# Editing a minibinder against chitooligosaccharide deacetylase

One arginine on a target helix met four residues of the starting binder, through hydrogen bonds, a salt bridge and nonpolar packing. It belonged to chitooligosaccharide deacetylase from Sphingopyxis sp. GW247-27LB, and its partner was a 65-residue minibinder. All structures and binding outcomes here were predicted by a model, and none was measured.

Target sequence (possibly one domain): MAWSLQEYRDIISKYKPIICDYPDTAGRDSFCIIRHDVEFSVSRAFDLMKIDSECGIRASFFFQVMNGAYNPLSVANRALIRQIAEAGHHVGLHLYVSHIEPGDVATLRRELAFQRDILAAILGRAVDRFSYHRPPRWVLALEEPVLDDIINAYAPEYFELTDGAPPAEILYMADSQHNWKYGHPLDDSKYRKFQILLHADEWTGDGAEARDNFHELIERNRAEFVEIIRSECNHYDRIMAN

Starting binder: MDIKKMSIPELIELANRLLEKGDPESIALYKEVVKELQKREDPDHQVGSVLQEKRLARFLRKKAS

Co-folded model of the target and the binder:
């Protein structure tokens, strides 16, 4: 079933022999980086982390600190983020850049450091990696590192490394917008090096097309918000039963 | 050749072959393929077209040296 957790497991199973972390790619003839950008639901990211662990792989999970969909500082979400790291997965920053004037690299550097430090405080340890949220062309076009001491998921080593000779050495595939725009991971490929972006928000138990997937995502967040009300308002269940 | 009917993966493969050939006619078509990629991509996530523009820039720098 498309977009099911079984399809997700099939993808992980296919690439498992060559899955490795960003720093471990250097000098390898083949590799696959599994990356998760967490945009709407920390609890869905945690569920996906459990599947990654069951499959025997470790992946990078990138969290936003400036989005309106989840509070990474909340007691519940902070605990889940820390548990992802405690399970041996990597936690990084999903960098919010839409508020930065195009071409303003100085502000980009300050924002990366600022947002990274917030996430590091949430996590209780250093954050050594980031991915851009909705990257405009100008950030993707940068030739120099944004900061020297942090992994950029879009750096040439991980995103596309070319010594000036085609073909591209690294295939980027992403499930963004519920669409394998750059190719499906289960299709046959000539490539030996991969970065695969898999959003937890796109995968459900039985799979769903885009409309139903949005309904499920919204319902999950609604139910979580009701649980927040219950935890803060001892009388909620009594009032709502009437 | 009707690049408007090709999928994004097909466009990327064509772009790779054209840049590998590198003659002026191939580079001209390569630029049209990159424009088509940019047209299809989300305006705030133009990963494929930016990658191809970087590859072209590297190719041209090598050719000039």
């Amino acid at each position: 079933m498309a977009w099911s957790l079984q399809e997700y497991r099939d993808i992980i199973s296919k690439y498992k022999p060559i899955i490795c972390d960003y720093p471990d790619t250097a000098g390898r003839d083949s590799f696959c980086i599994i990356r998760h950008d967490v945009e709407f639901s920390v609890s869905r990211a945690f569920d996906l982390m459990k599947i990654d662990s069951e499959c025997g792989i470790r992946a990078s999970f990138f969290f936003q600190v400036m989005n309106g969909a989840y509070n990474p500082l909340s007691v519940a979400n902070r605990a889940l983020i820390r548990q992802i790291a405690e399970a041996g997965h990597h936690v990084g920053l999903h960098l919010y850049v839409s508020h930065i004037e195009p071409g303003d690299v100085a502000t980009l550097r300050r924002e990366l450091a600022f947002q990274r430090d917030i996430l590091a405080a949430i996590l209780g340890r250093a954050v050594d990696r980031f991915s851009y949220h909705r990257p405009p062309r100008w950030v993707l076009a940068l030739e120099e590192p944004v900061l020297d001491d942090i992994i950029n998921a879009y750096a040439p080593e991980y995103f596309e490394l070319t010594d000036g000779a085609p073909p591209a050495e690294i295939l980027y595939m992403a499930d963004s917008q519920h669409n394998w725009k750059y190719g499906h991971p289960l299709d046959d490929s000539k490539y030996r090096k991969f970065q695969i972006l898999l959003h937890a928000d796109e995968w459900t138990g039985d799979g769903a097309e885009a409309r139903d997937n949005f309904h499920e995502l919204i319902e999950r967040n609604r139910a979580e918000f009701v649980e927040i009300i219950r935890s803060e308002c001892n009388h909620y269940d009594r009032i709502m039963a009437n | 050749m009707d690049i408007k009917k090709m999928s994004i993966p097909e466009l990327i493969e064509l772009a790779n072959r054209l840049l590998e050939k590198g003659d002026p006619e191939s580079i001209a078509l390569y630029k049209e393929v990159v424009k088509e990629l940019q047209k299809r991509e989300d305006p705030d996530h133009q990963v494929g077209s930016v990658l191809q523009e970087k590859r072209l820039a590297r190719f041209l720098r090598k050719k000039a040296s």

Binder helix 3 lay against target R137, L140 and F159, while helix 1 and the loop before helix 3 reached target Y182. Each mutant was built from and compared with the incumbent, the best design so far. Residues are the binder's unless marked as the target's.

## D44->E, V50->K, L51->F, R58->S

Loop residue D44 formed a salt bridge with target R134. On helix 3, V50 touched target R137 and L140, L51 target F159 and E160, and R58 target T162. Predicted affinity decreased, and no reliable pose emerged. Lysine may have been unwelcome beside the target's arginine and leucine.

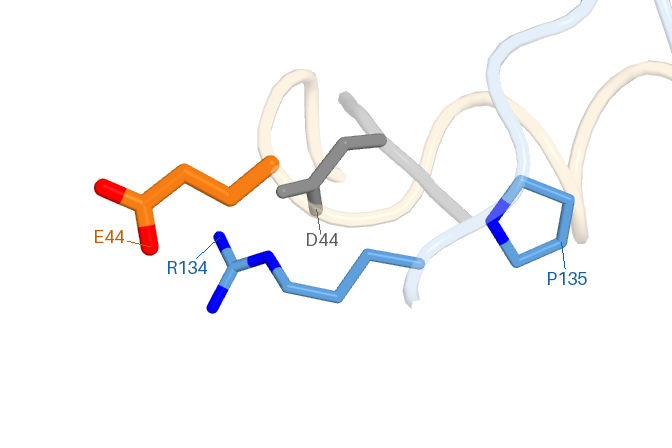
D44->E overlaid on the incumbent's pose, with the old side chain gray, the new one orange, and target R134 and P135 blue. Dashes in these pictures mark polar contacts in a single prediction; the description keeps to bonds found in a majority of the models.

## E13->Q, E53->I, R55->H, R58->E

E13 and E53 paired with target K190 and R137, respectively, while R55 and R58 rested on target A168 and T162. The mutant was less likely to bind, by the model. Its placement was uncertain, but removing both salt bridges plausibly contributed.

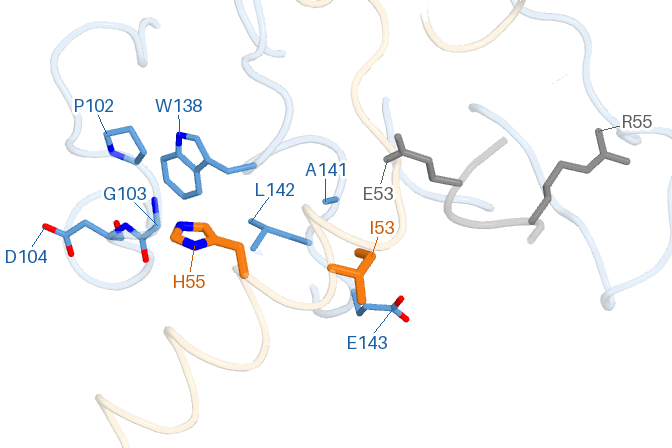
R55->H and E53->I on the incumbent's pose, with target W138, A141 and L142.

## N16->D, R17->E, Q38->E, V50->I

On helix 1, N16 touched target P167 and hydrogen-bonded to target Y191, while R17 had no steady partner. Q38, on helix 2, grazed target R137, and V50 lay against target R137 and L140. Predicted binding was improved, making this the incumbent.

E17 and E38 formed salt bridges with target K190 and R137, although E13 lost its own. D16 kept the hydrogen bond, I50 kept valine's partners, and R55 gained hydrogen bonds to the target backbone. Complementary charges or isoleucine's extra bulk may have helped.

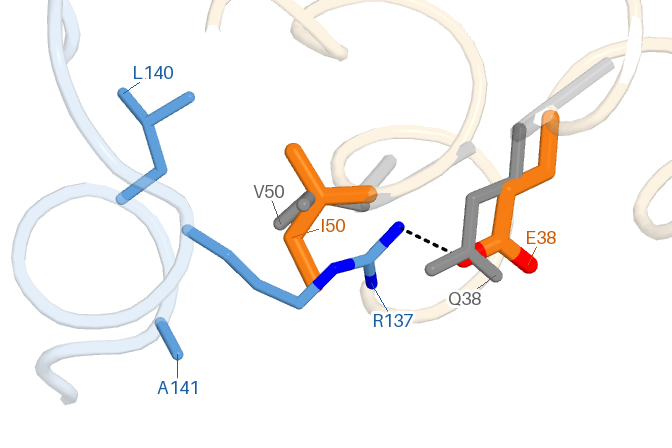
V50->I and Q38->E with target R137, L140 and A141.

## E13->A, Q46->K, I50->V, L51->V

E13 leaned on target K190, Q46 brushed target R137, and I50 and L51 together covered target R137, L140, F159 and E160. Predicted affinity decreased sharply, leaving no dependable pose. The valines perhaps underfilled the hydrophobic patch, while lysine risked repelling the arginine.

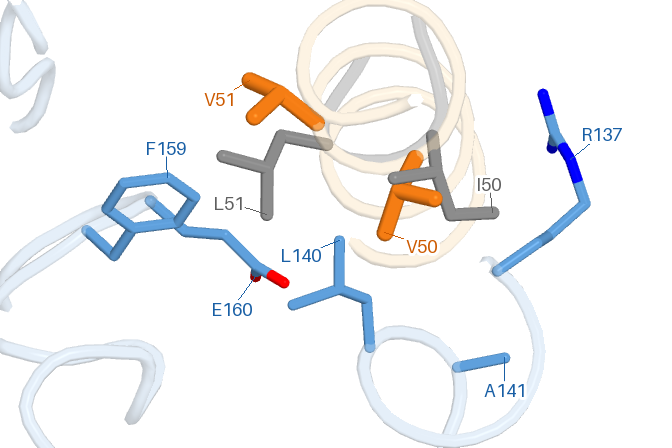
L51->V and I50->V on the incumbent's pose, with target R137, L140 and F159.

## P9->A, E13->P, L51->M

P9 touched target G183, E13 target K190, and L51 target F159 and E160. The combination was predicted to be advantageous and was carried forward.

A9 made a backbone-to-backbone hydrogen bond with target K181, possibly because alanine has the amide hydrogen that proline lacks. P13 made a backbone hydrogen bond to target K190 and nestled against target Y191, while flexible M51 kept leucine's partners. No edit could be credited alone.

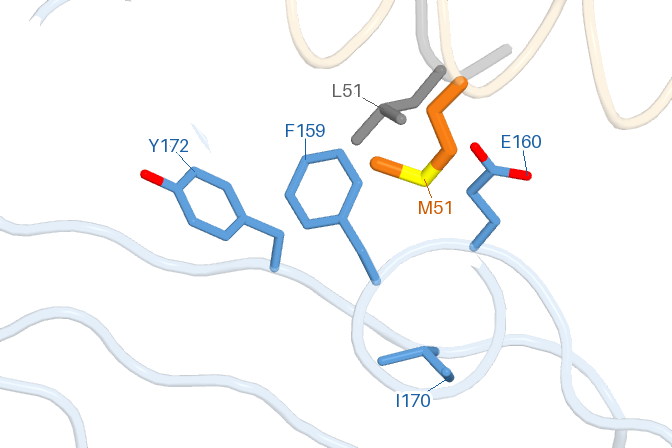
L51->M with target F159, E160, I170 and Y172.

## I12->N, H45->N, K62->R

I12 skimmed target L171, Y182 and Y191, H45 sat against target P135, and K62 had no lasting contact. This mutant was expected to be a weaker binder.

N12 hydrogen-bonded to the backbone of target K181, N45 met target R134, and R62 paired with target E169. However, the binder shifted, separating I8 from target Y182 and breaking A9's backbone bond, which probably outweighed the gains.

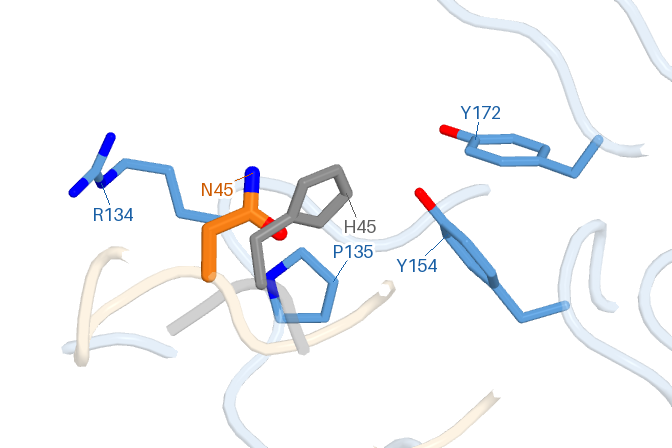
H45->N with target R134, P135, Y154 and Y172.

## P13->E, D42->E, H45->S

P13 contacted target K190 and Y191. In the loop, D42 hydrogen-bonded to target Q177 and H45 touched target P135. Predicted binding was greatly reduced. The model could not place the mutant reliably, perhaps because helix 1 and the loop were disturbed together.

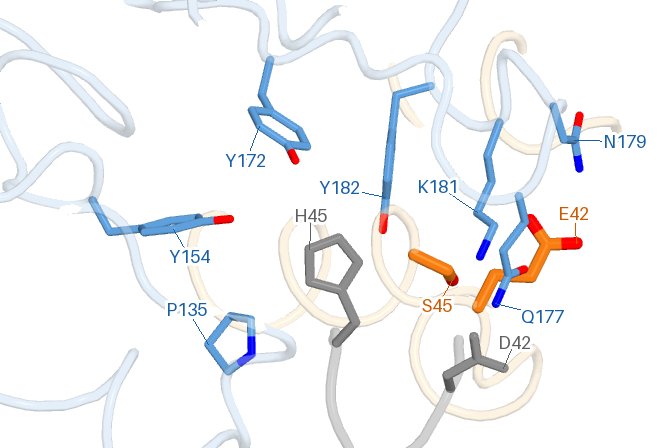
H45->S and D42->E on the incumbent's pose, with target P135, Y172 and Q177.

## Y30->H, K62->R

Neither Y30 on helix 2 nor K62 on helix 3 touched the target steadily. Predicted affinity increased, and both edits joined the incumbent. The new residues also lacked steady partners. Elsewhere, R58 gained a salt bridge with target E160 and H45 left target P135, but the contacts offered no direct explanation.

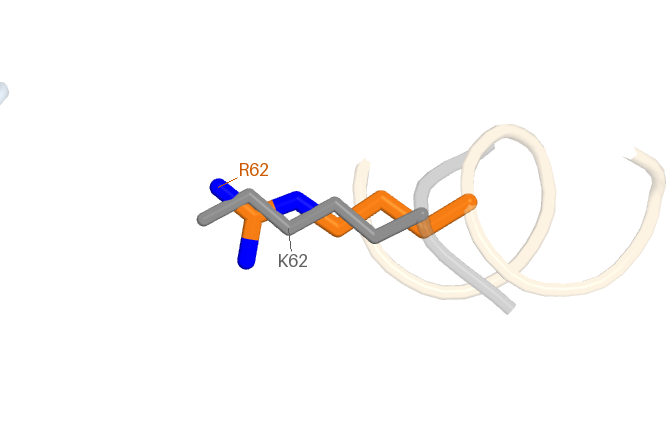
K62->R, with no target residue near enough to draw.

## I12->V, D16->T, D44->E

I12 lightly touched target L171, Y182 and Y191. D16 hydrogen-bonded to target Y191 near the like-charged target E169, and D44 paired with target R134. These edits were predicted to be severely damaging.

T16 kept the hydrogen bond, but V12 only grazed target Y182, E44 lost the salt bridge, and D42 swung from target Q177 and K181 to target R134. The longer acid may have unsettled the loop.

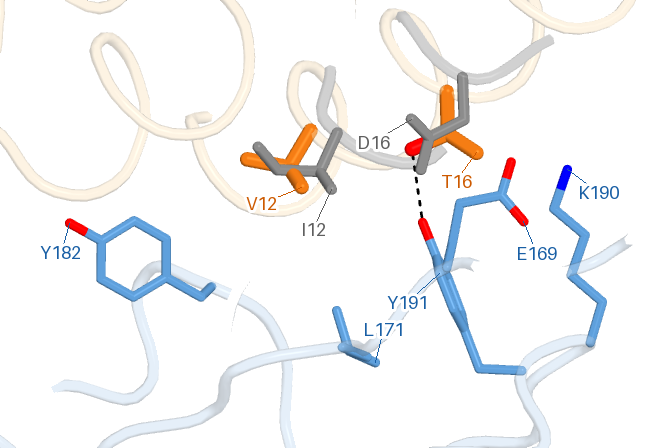
D16->T and I12->V with target E169, Y182 and Y191.

## E38->D, D44->Y

E38 by now only brushed target R137, while D44 held its salt bridge to target R134. Predicted binding was essentially unchanged, so the incumbent stayed. D38 paired with target R137, and Y44 lay against target R134 and P136. These contacts possibly compensated for the missing aspartate.

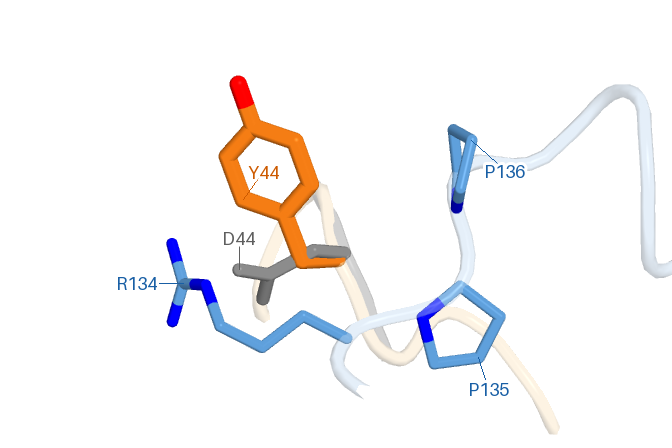
D44->Y with target R134, P135 and P136.

## E17->D, E41->H

E17 made marginal contact with target K190, and loop residue E41 hydrogen-bonded to target Y182. By the model, binding became less likely.

D17 formed a salt bridge with target K190, and H41 preserved the hydrogen bond. The cost seemed to lie further along the loop, where D42 lost its salt bridge with target K181 and H45 its hydrogen bond to target Y172.

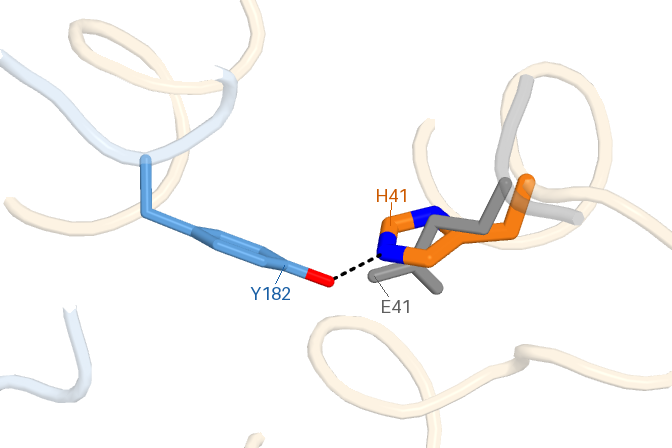
E41->H with target Y182.

## I12->N, P13->E, H45->N, I50->V

I12 skimmed target L171, Y182 and Y191, and P13 met target K190 and Y191. H45 hydrogen-bonded to target Y172 and Y182, while I50 covered target R137, L140 and A141. A much weaker binder was predicted.

The pose shifted, with N12 bonding to the backbone of target K181 and N45 meeting target R134. E13 found no steady partner, and V50 missed target A141. Both mutants carrying these asparagines moved, suggesting that the pair favored a poorer arrangement.

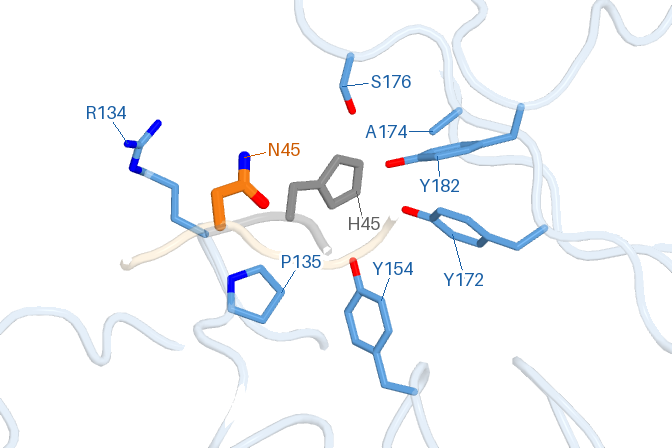
H45->N with target R134, Y172 and Y182.

## P13->I, P43->F, V47->G

P13 adjoined target K190 and Y191, P43 grazed target P135 through R137, and V47 sat among target F159, Y172 and Y182. Predicted affinity fell steeply, with no trustworthy pose. Glycine probably left that aromatic hollow empty and loosened helix 3.

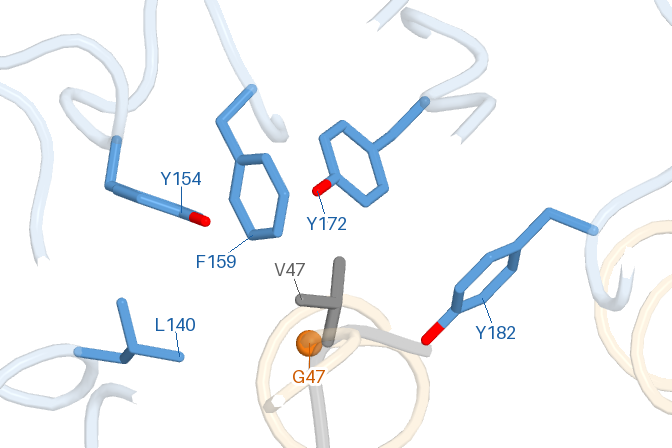
V47->G with target F159, Y172 and Y182.

## I12->W, E41->V, H45->L

I12 lay loosely by target L171, Y182 and Y191. E41 hydrogen-bonded to target Y182, and H45 to target Y172 and Y182. The model rated this mutant far less likely to bind and left its position uncertain. One likely reason was that valine and leucine side chains cannot hydrogen-bond to tyrosines.

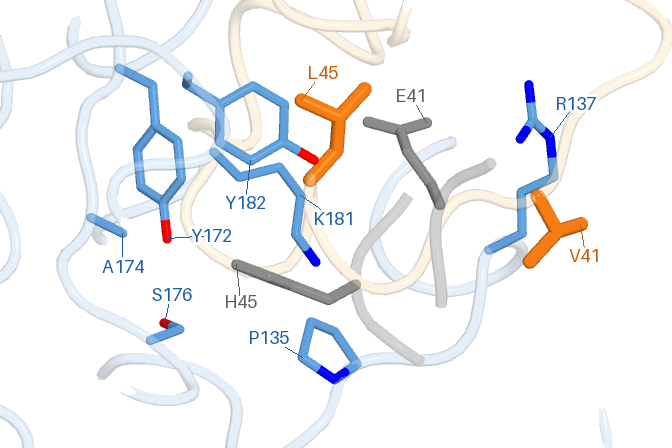
H45->L and E41->V on the incumbent's pose, with target Y172 and Y182.

## I8->E, E38->D, E53->N, R58->K

I8 rested on target K181 and Y182, and E38 brushed target R137. E53 and R58 formed salt bridges with target R137 and E160. Predicted binding was strongly reduced, and no convincing pose remained. Charging a packing residue and neutralizing an arginine's partner were plausible causes.

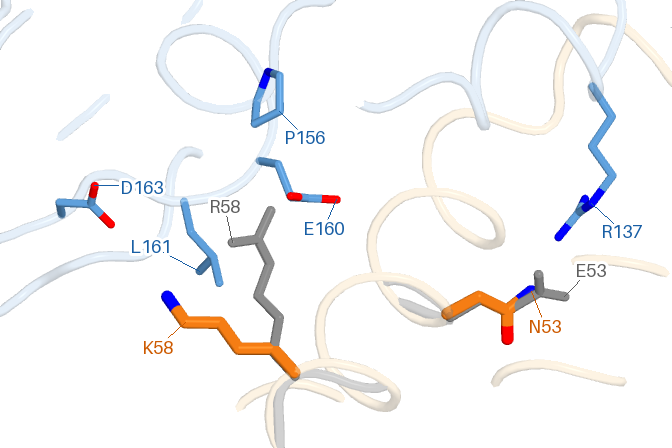
R58->K and E53->N on the incumbent's pose, with target R137 and E160.

## A9->R, E38->R, K54->I, R58->Y

A9 bonded to the target backbone at K181, as K54 did at target L140 and L142. E38 bordered target R137, and R58 paired with target E160. The set was predicted to be highly damaging. Without a reliable pose, lost polar contacts and repulsion between arginines remained conjectures.

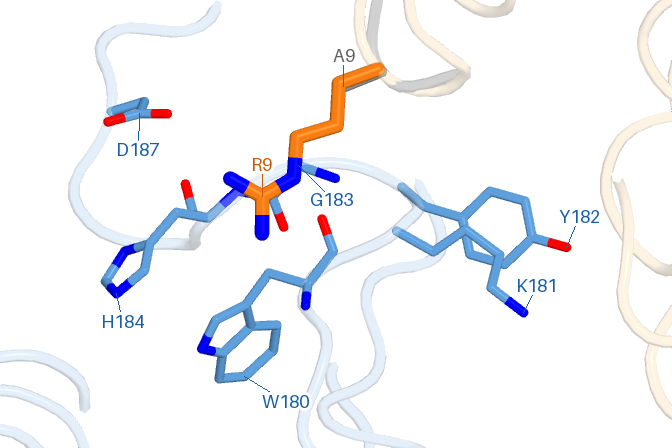
A9->R on the incumbent's pose, with target K181, Y182 and G183.

## E41->P, V47->Y

E41 hydrogen-bonded to target Y182, and V47 fitted against target F159, Y172 and Y182. The mutant was expected to be a far weaker binder and had no dependable placement. Tyrosine may have overcrowded the hollow, while proline could not replace glutamate's hydrogen bond.

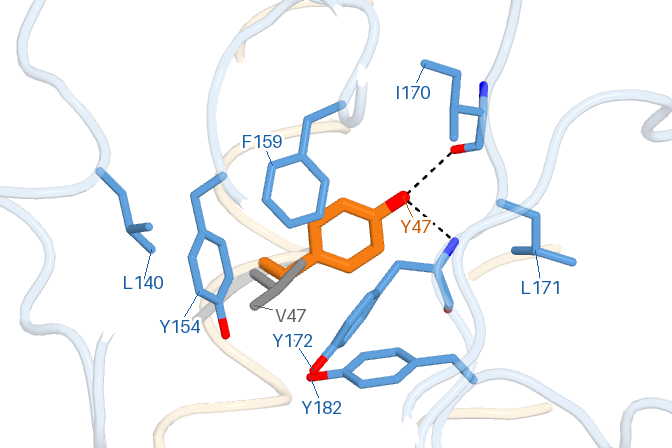
V47->Y with target F159, Y172 and Y182.

## The final design

The best design emerged from the Y30->H, K62->R mutant. It also carried P9->A, E13->P, N16->D, R17->E, Q38->E, V50->I and L51->M, and its predicted binding was greatly improved over the start.

Final binder: MDIKKMSIAELIPLADELLEKGDPESIALHKEVVKELEKREDPDHQVGSIMQEKRLARFLRRKAS

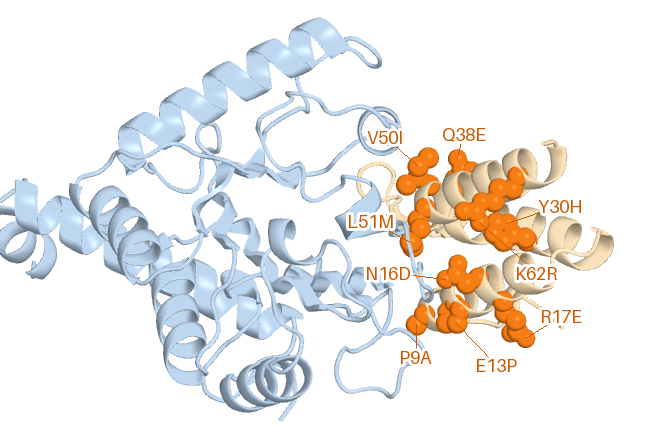
The final complex, with the target pale blue, the binder pale orange, and side chains that differ from the start as orange spheres.

## What this target wanted

The predictions favored medium-sized nonpolar side chains on helix 3: V47 among the target's aromatic rings, I50 on target L140, and M51 on target F159. Around them, acidic E53 met target R137, basic R58 met target E160, and K54 and R55 hydrogen-bonded to the target backbone.

On helix 1, the model preferred nonpolar I8, small A9 and proline at position 13, along target K181, Y182, K190 and Y191. In the loop, it favored the hydrogen bonds of E41, D42 and H45 to target Y182, Q177 and Y172. Position 44 tolerated tyrosine alongside E38->D, whereas both mutants with glutamate there lost predicted affinity.

Because edits always came in groups, these preferences remained inferences. The predictions argued against glycine or a large ring at position 47, positive charge near target R137, replacing H45, and gaining new salt bridges at the expense of the loop's existing contacts.